# Substitutions in a nanobody against a DUF306 domain-containing protein

The starting design is a nanobody that meets its target, a DUF306 domain-containing protein, with its framework and its third complementarity-determining region (CDR3). Numbering is sequential along each chain and follows no antibody scheme.

Target sequence: MGTGKWLRAGALGLAAVSLLAGCAGNPGSAALAGSWGSSAAGKPNLTIQSDGSFSGSDGCNRLMGKGSIDGDSISFGPIVSTRMACEGVDEWLDKAARGTVAGSTLTVYDDKGGKIGTLDKSD

Starting nanobody: EVQLVESGGGLVQPGGSLRLSCAASGFTFGSYAMSWVRQAPGKGLEWIGRINSGGSTIYNPSLKSLVTISRDNSKNTLYLQMNSLRAEDTATYYCAKNPGDSDDEFAAFAIDYWGQGTTVTVSS

Framework residues Val37, Leu45, Glu46, Trp47, Asn60 and Trp114 lie against the target loop from Pro78 to Arg83, with Leu45 and Trp47 making backbone hydrogen bonds to target Ser81. CDR3 reaches the target's strands at Ser55, Arg62 and Met64. All structures and outcomes here are computed predictions, untested by experiment. Each round makes one substitution in the parent sequence, the best design so far.

## Round 1: Ile111→Tyr

Ile111 in CDR3 rests against target Met64. With tyrosine in its place, the modelled interaction gets weaker. The variant cannot be placed reliably on the target, so its contacts are unknown, but a rigid, polar-tipped ring may suit this nonpolar spot poorly.

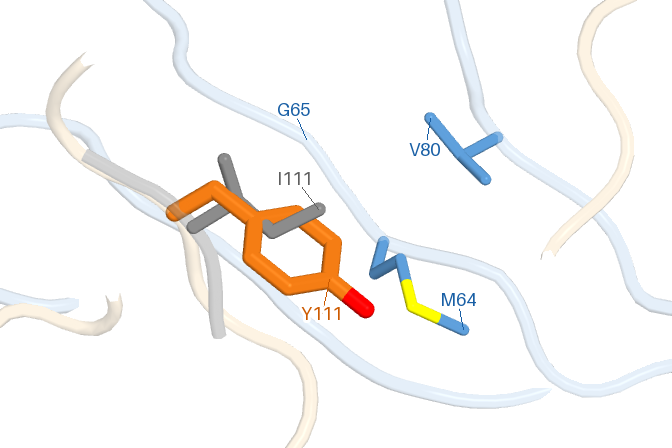
Ile111→Tyr laid onto the parent's pose, with the old side chain in gray, the new one in orange, and target Met64, Gly65 and Val80 in blue. Dashes in these pictures mark polar contacts in a single prediction; some don't hold up in repeat predictions, and the text doesn't count them.

## Round 2: Glu105→Tyr

Tyrosine replaces Glu105, a CDR3 residue that forms a salt bridge with target Arg62. The variant underperforms the parent sequence in silico. Tyr105 lies against Arg62 and hydrogen-bonds to it, but this apparently does not repay the loss of charge pairing.

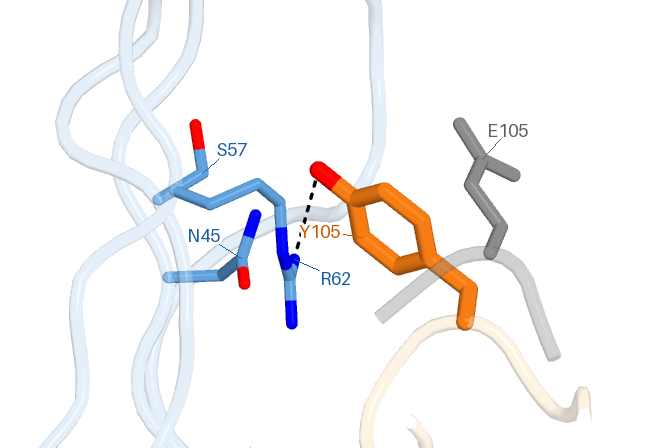
Glu105→Tyr beside target Asn45, Ser57 and Arg62.

## Round 3: Ala107→Ser

Ala107 in CDR3 only grazes target Ser55, and serine adds a hydroxyl to it. The prediction is essentially unchanged. Ser107 finds no lasting partner, so the hydroxyl seems to go unused.

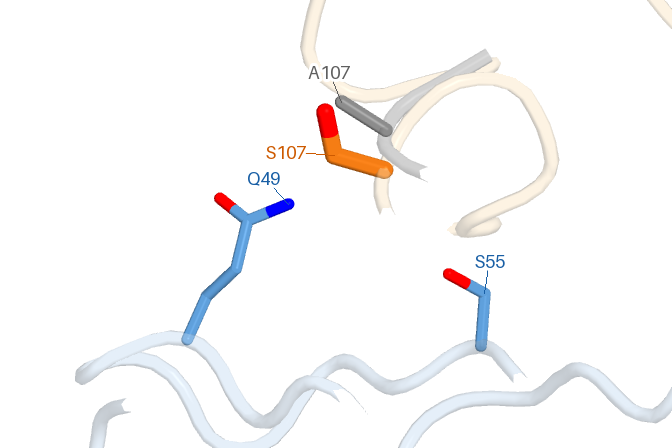
Ala107→Ser near target Gln49 and Ser55.

## Round 4: Ile111→Trp

The isoleucine that contacts target Met64 now becomes tryptophan. This design scores far below the parent sequence. As with tyrosine, no dependable arrangement of the complex emerges. The larger ring system may be harder still to fit between CDR3 and the target.

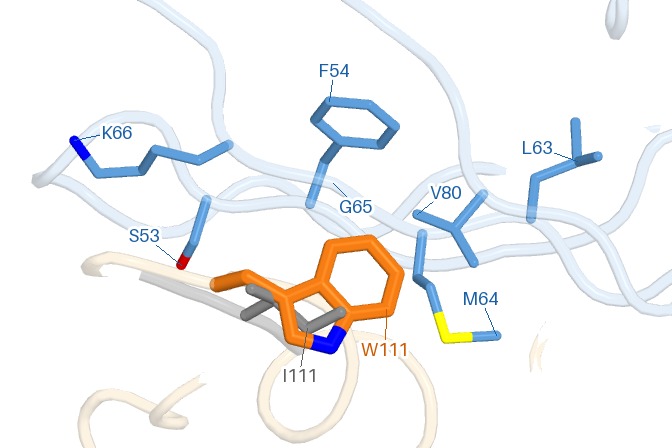
Ile111→Trp laid onto the parent's pose, among target residues including Phe54, Met64 and Val80.

## Round 5: Ala33→Ser

Serine replaces Ala33, which sits in CDR1 and has no consistent contact with the target. The two designs come out about level. Ser33 also stays clear of the interface, which probably explains why.

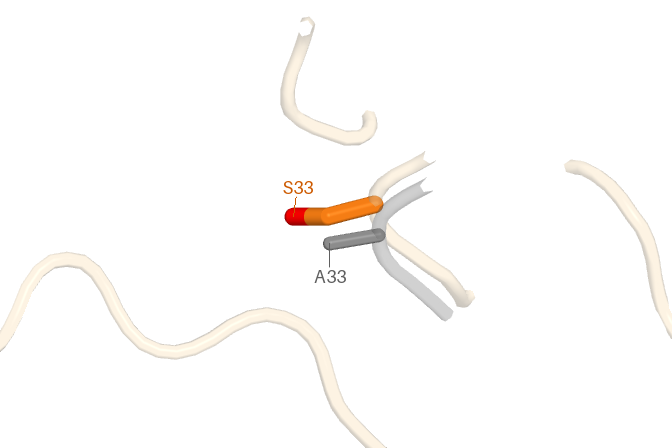
Ala33→Ser, with no target residue close enough to be drawn.

## Round 6: Pro99→Ser

Pro99, near the start of CDR3, brushes target Ser53. Changing it to serine is predicted to boost binding, and the variant becomes the parent sequence.

Ser99 itself only skims target Gln49 and Ser53. The gains appear elsewhere: nanobody Ala110 settles against target Ser53 and Phe54, and framework Trp47 reaches target Arg62. Proline's ring restricts the backbone, so removing it may let CDR3 lie closer to the strands. A substitution can thus matter through contacts that other residues make.

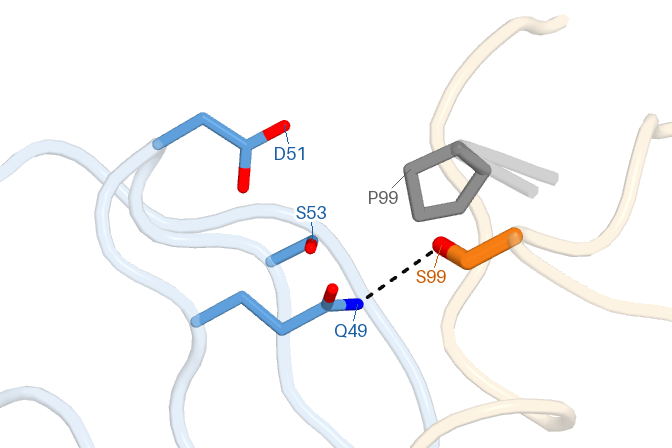
Pro99→Ser near target Gln49, Asp51 and Ser53.

## Round 7: Ala107→Tyr

In the new parent sequence, Ala107 lightly touches target Thr47, Gln49 and Ser55. Tyrosine here leaves the modelled interaction about as strong as before. Its ring leans on Gln49, while nanobody Ile111 loses a contact with target Val80, and the two effects may cancel.

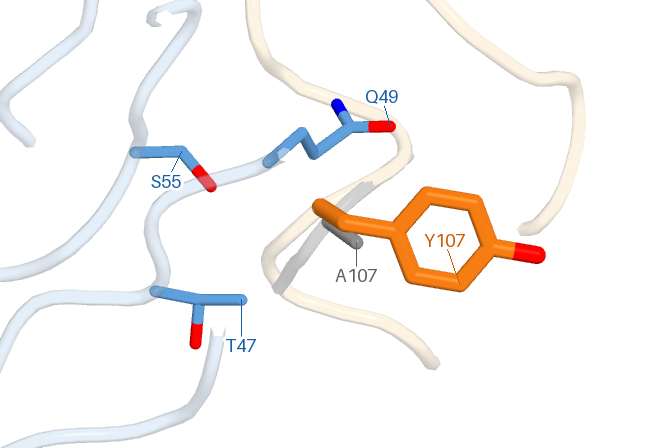
Ala107→Tyr beside target Thr47, Gln49 and Ser55.

## Round 8: Ile111→Leu

Ile111, which in the parent sequence touches both target Met64 and Val80, is exchanged for its isomer leucine. The variant holds even in silico and is not carried forward. Leucine keeps the same partners, suggesting that aliphatic character and size matter more here than where the side chain branches.

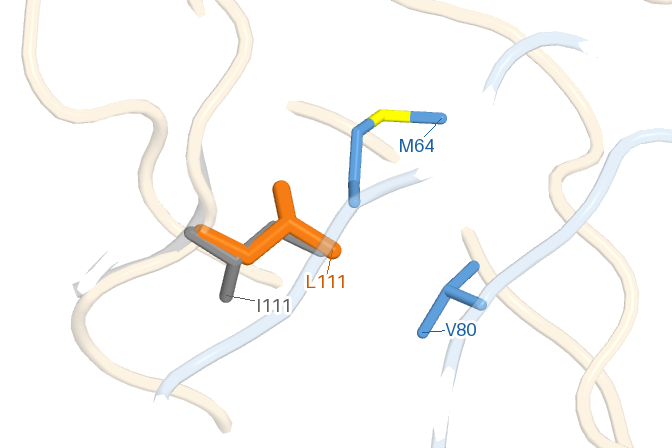
Ile111→Leu with target Met64 and Val80.

## Round 9: Phe106→Tyr

Phe106 in CDR3 lies against target Asn45, and its backbone hydrogen-bonds to target Ser55. Converting it to tyrosine makes no appreciable difference to the prediction. Tyr106 preserves these contacts and also touches target Gly56, so the two rings appear to do much the same job.

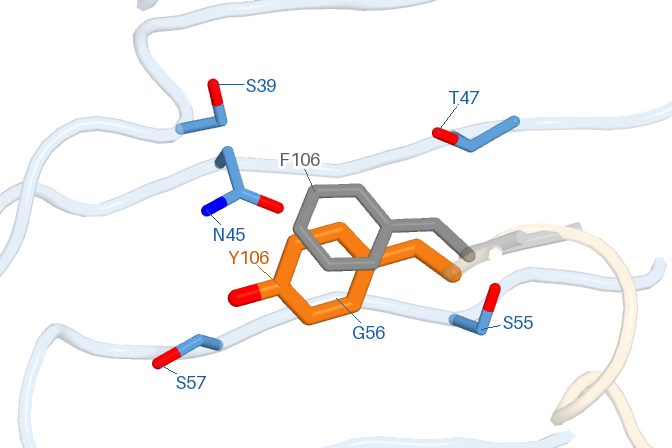
Phe106→Tyr among target residues including Asn45, Ser55 and Gly56.

## Round 10: Ala110→Trp

Tryptophan replaces Ala110, the small CDR3 residue seated on target Ser53 and Phe54. The result is roughly a tie with the parent sequence.

Trp110 instead contacts target Gln49 and Ser55, hydrogen-bonding to the latter, and nanobody Phe106 reaches target Thr47. Meanwhile nanobody Trp47 leaves target Arg62, and Ile111 leaves target Val80. The added bulk seems to redistribute contacts without a net benefit.

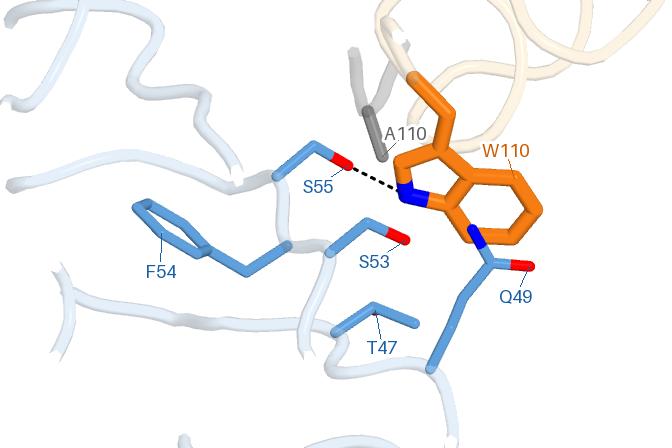
Ala110→Trp with target Thr47, Gln49, Ser53, Phe54 and Ser55.

## Round 11: Phe106→Gln

Phe106, with its ring on target Asn45 and its backbone bonded to target Ser55, now becomes glutamine. The variant comes out far ahead in the prediction. It becomes the parent sequence, carrying both Ser99 and Gln106.

Gln106 hydrogen-bonds to target Asn45 and Thr47 and to the backbone of Ser55. It also keeps its own backbone bond to Ser55 and fits against Ser55 and Gly56. This part of the target is polar, and a flexible side chain ending in an amide can both donate and accept hydrogen bonds. That probably explains why glutamine achieves what neither phenylalanine nor tyrosine, with its rigidly held hydroxyl, does.

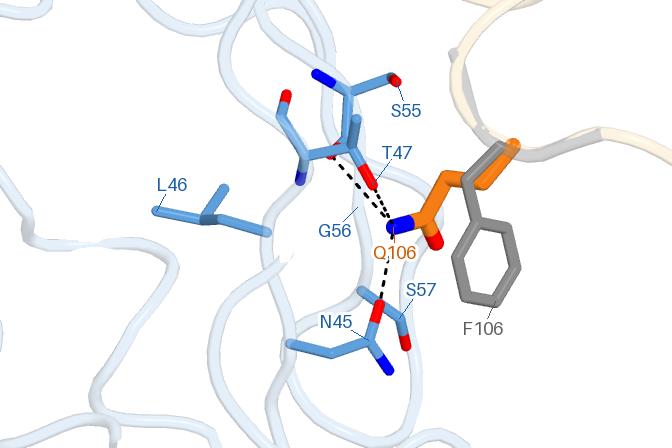
Phe106→Gln, with the earlier nanobody laid onto the new pose, among target residues including Asn45, Thr47, Ser55 and Gly56.

## Round 12: Ser99→Pro

In the current parent sequence Ser99 hydrogen-bonds to target Gln49, and this round restores the original proline. The modelled interaction gets much weaker, so serine stays.

Pro99 loses that bond and merely grazes target Ser53. Nanobody Gln106 gives up its bonds to target Asn45 and the Ser55 backbone, and Trp47 parts from target Arg62. New contacts, from the Glu105 backbone to target Arg62 and from Phe109 to target Met64, do not compensate. The full benefit of Gln106 appears to depend on a loop shape that serine permits.

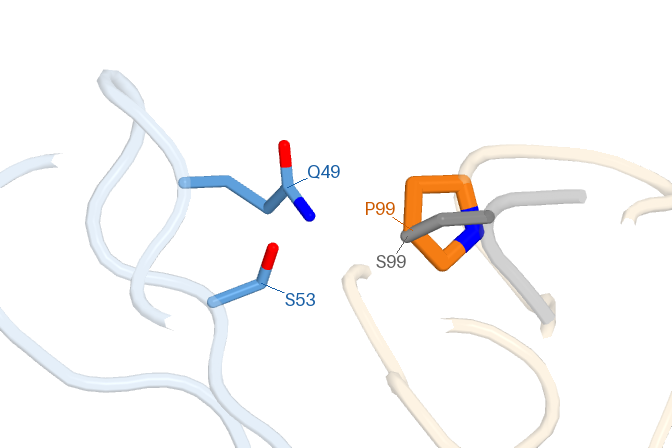
Ser99→Pro near target Gln49 and Ser53.

## Round 13: Tyr113→Arg

Tyr113, at the end of CDR3, makes no sustained contact with the target. With arginine there, the design scores on a par with the parent sequence. Arg113 has no stable partner either, so its charge seems to contribute little.

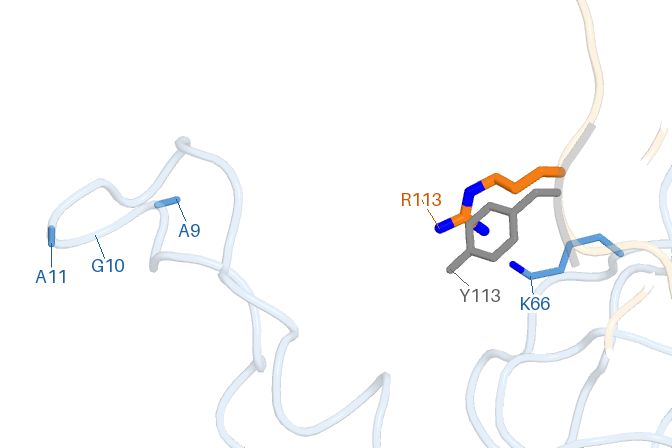
Tyr113→Arg with target Ala9, Gly10, Ala11 and Lys66.

## Round 14: Tyr113→Met

The same unengaged tyrosine is changed to methionine. Predicted binding hardly moves. Met113 also forms no persistent contact, and the similar results for aromatic, charged and nonpolar side chains suggest that this position lies outside the working interface.

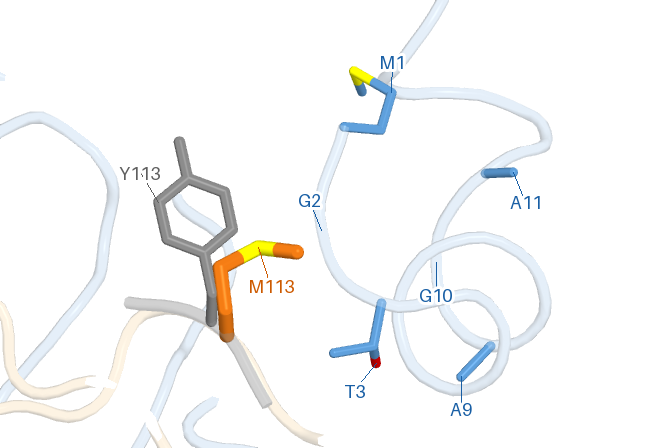
Tyr113→Met with target Met1 to Thr3 and Ala9 to Ala11.

## Round 15: Ala107→His

Histidine replaces Ala107, whose backbone now hydrogen-bonds to target Gln49. The substitution is predicted to diminish binding sharply. His107 touches target Thr47, but the bond to Gln49 is gone. Nanobody Gln106 also loses its bond to the target Ser55 backbone, and Ile111 separates from target Val80. Making room for the ring may displace the loop.

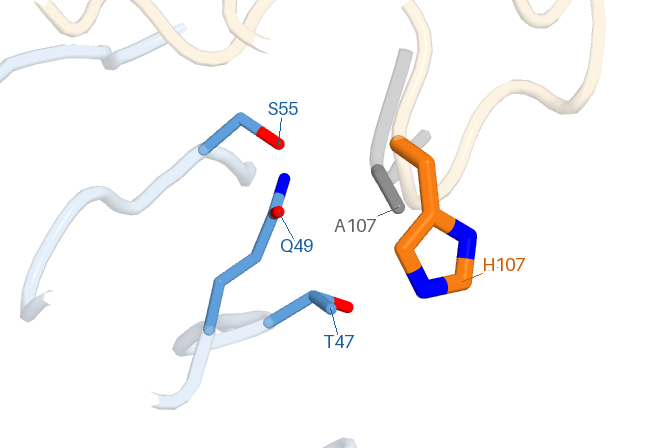
Ala107→His beside target Thr47, Gln49 and Ser55.

## Round 16: Ala107→Arg

Ala107, with its backbone bond to target Gln49, next becomes arginine. This variant falls far behind the parent sequence in the prediction. Arg107 makes only glancing contact with target Gln49 and Ser55, and Gln106 loses its bonds to target Asn45 and the Ser55 backbone. Nanobody Asp112 also ends up near target Asp51, another negative charge.

Size alone cannot explain the results at position 107, since tyrosine is tolerated in round 7. That round, however, has phenylalanine at 106. A plausible reading is that bulk becomes costly once there is a Gln106 hydrogen-bond network to disturb, although neither tyrosine nor serine is tested in that setting.

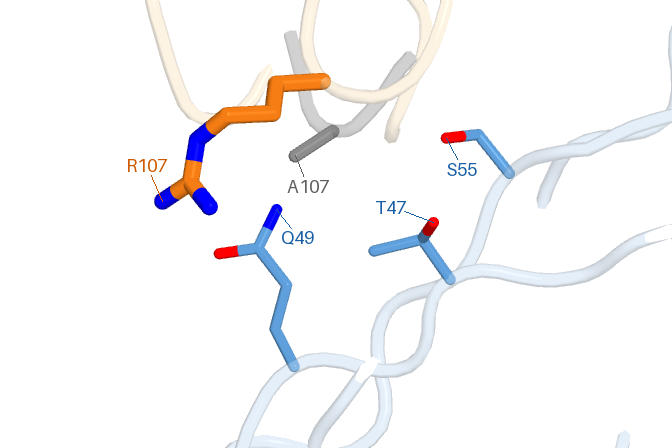
Ala107→Arg beside target Thr47, Gln49 and Ser55.

## Round 17: Ile111→His

Histidine takes the place of Ile111, which spans target Met64 and Val80. The design underperforms in silico by a wide margin.

His111 keeps only Met64, and the nanobody shifts on the target. Its Trp47 loses target Arg62 and Val80, and Gln106 loses its bond to the target Ser55 backbone, although Leu45 gains target Ile79 and Phe109 gains target Met64. Together with the tyrosine, tryptophan and leucine results, this suggests that the nonpolar patch suits a branched aliphatic side chain better than a ring bearing polar atoms.

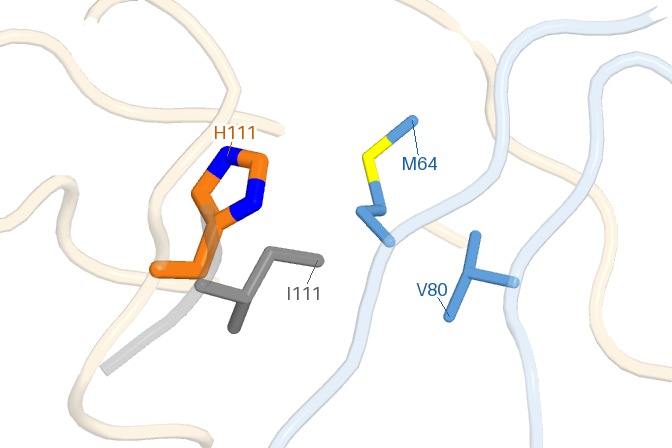
Ile111→His with target Met64 and Val80.

## The final design: Pro99→Ser and Phe106→Gln

The best design is the one made in round 11. It differs from the start by Pro99→Ser and Phe106→Gln, scores far above it, and has a confidently predicted interface.

Final nanobody: EVQLVESGGGLVQPGGSLRLSCAASGFTFGSYAMSWVRQAPGKGLEWIGRINSGGSTIYNPSLKSLVTISRDNSKNTLYLQMNSLRAEDTATYYCAKNSGDSDDEQAAFAIDYWGQGTTVTVSS

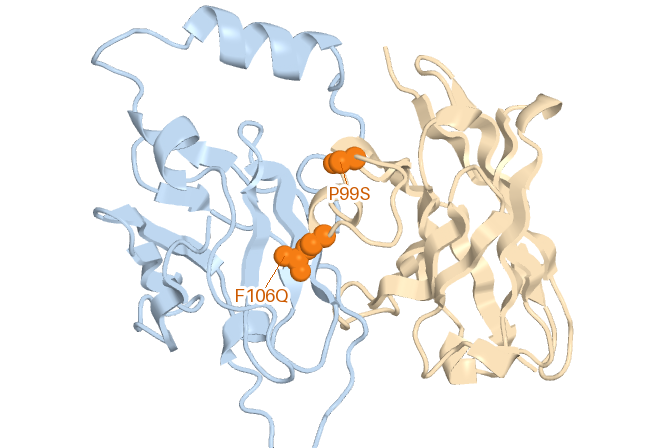
The whole final complex, with the target in pale blue, the nanobody in pale orange, and the side chains from Pro99→Ser and Phe106→Gln as orange spheres.

## What this target wants from a binder

The predictions favor a binder that matches two kinds of surface. The first is largely nonpolar and centers on target Met64, Pro78 and Val80. Framework Val37, Leu45, Trp47 and Trp114 cover it, supported by backbone hydrogen bonds to target Ser81, though no round varies these residues. Position 111 completes the cover and does best as isoleucine or leucine. Tyrosine, tryptophan and histidine are all disfavored there.

The second is the polar strand surface formed by target Asn45, Thr47, Gln49 and Ser55. Here the models favor a hydrogen-bonding glutamine at nanobody position 106, serine over proline at 99, and a small alanine at 107, where histidine and arginine are costly alongside Gln106. Nearby, glutamate at 105 is preferred to tyrosine opposite target Arg62, at least in the starting design.

The substitutions tried at nanobody positions 33, 110 and 113 make little difference, and added bulk brings no clear improvement anywhere. The predicted gains come from modest polar side chains that appear to let CDR3 settle onto the target's strands while the nonpolar contacts stay in place.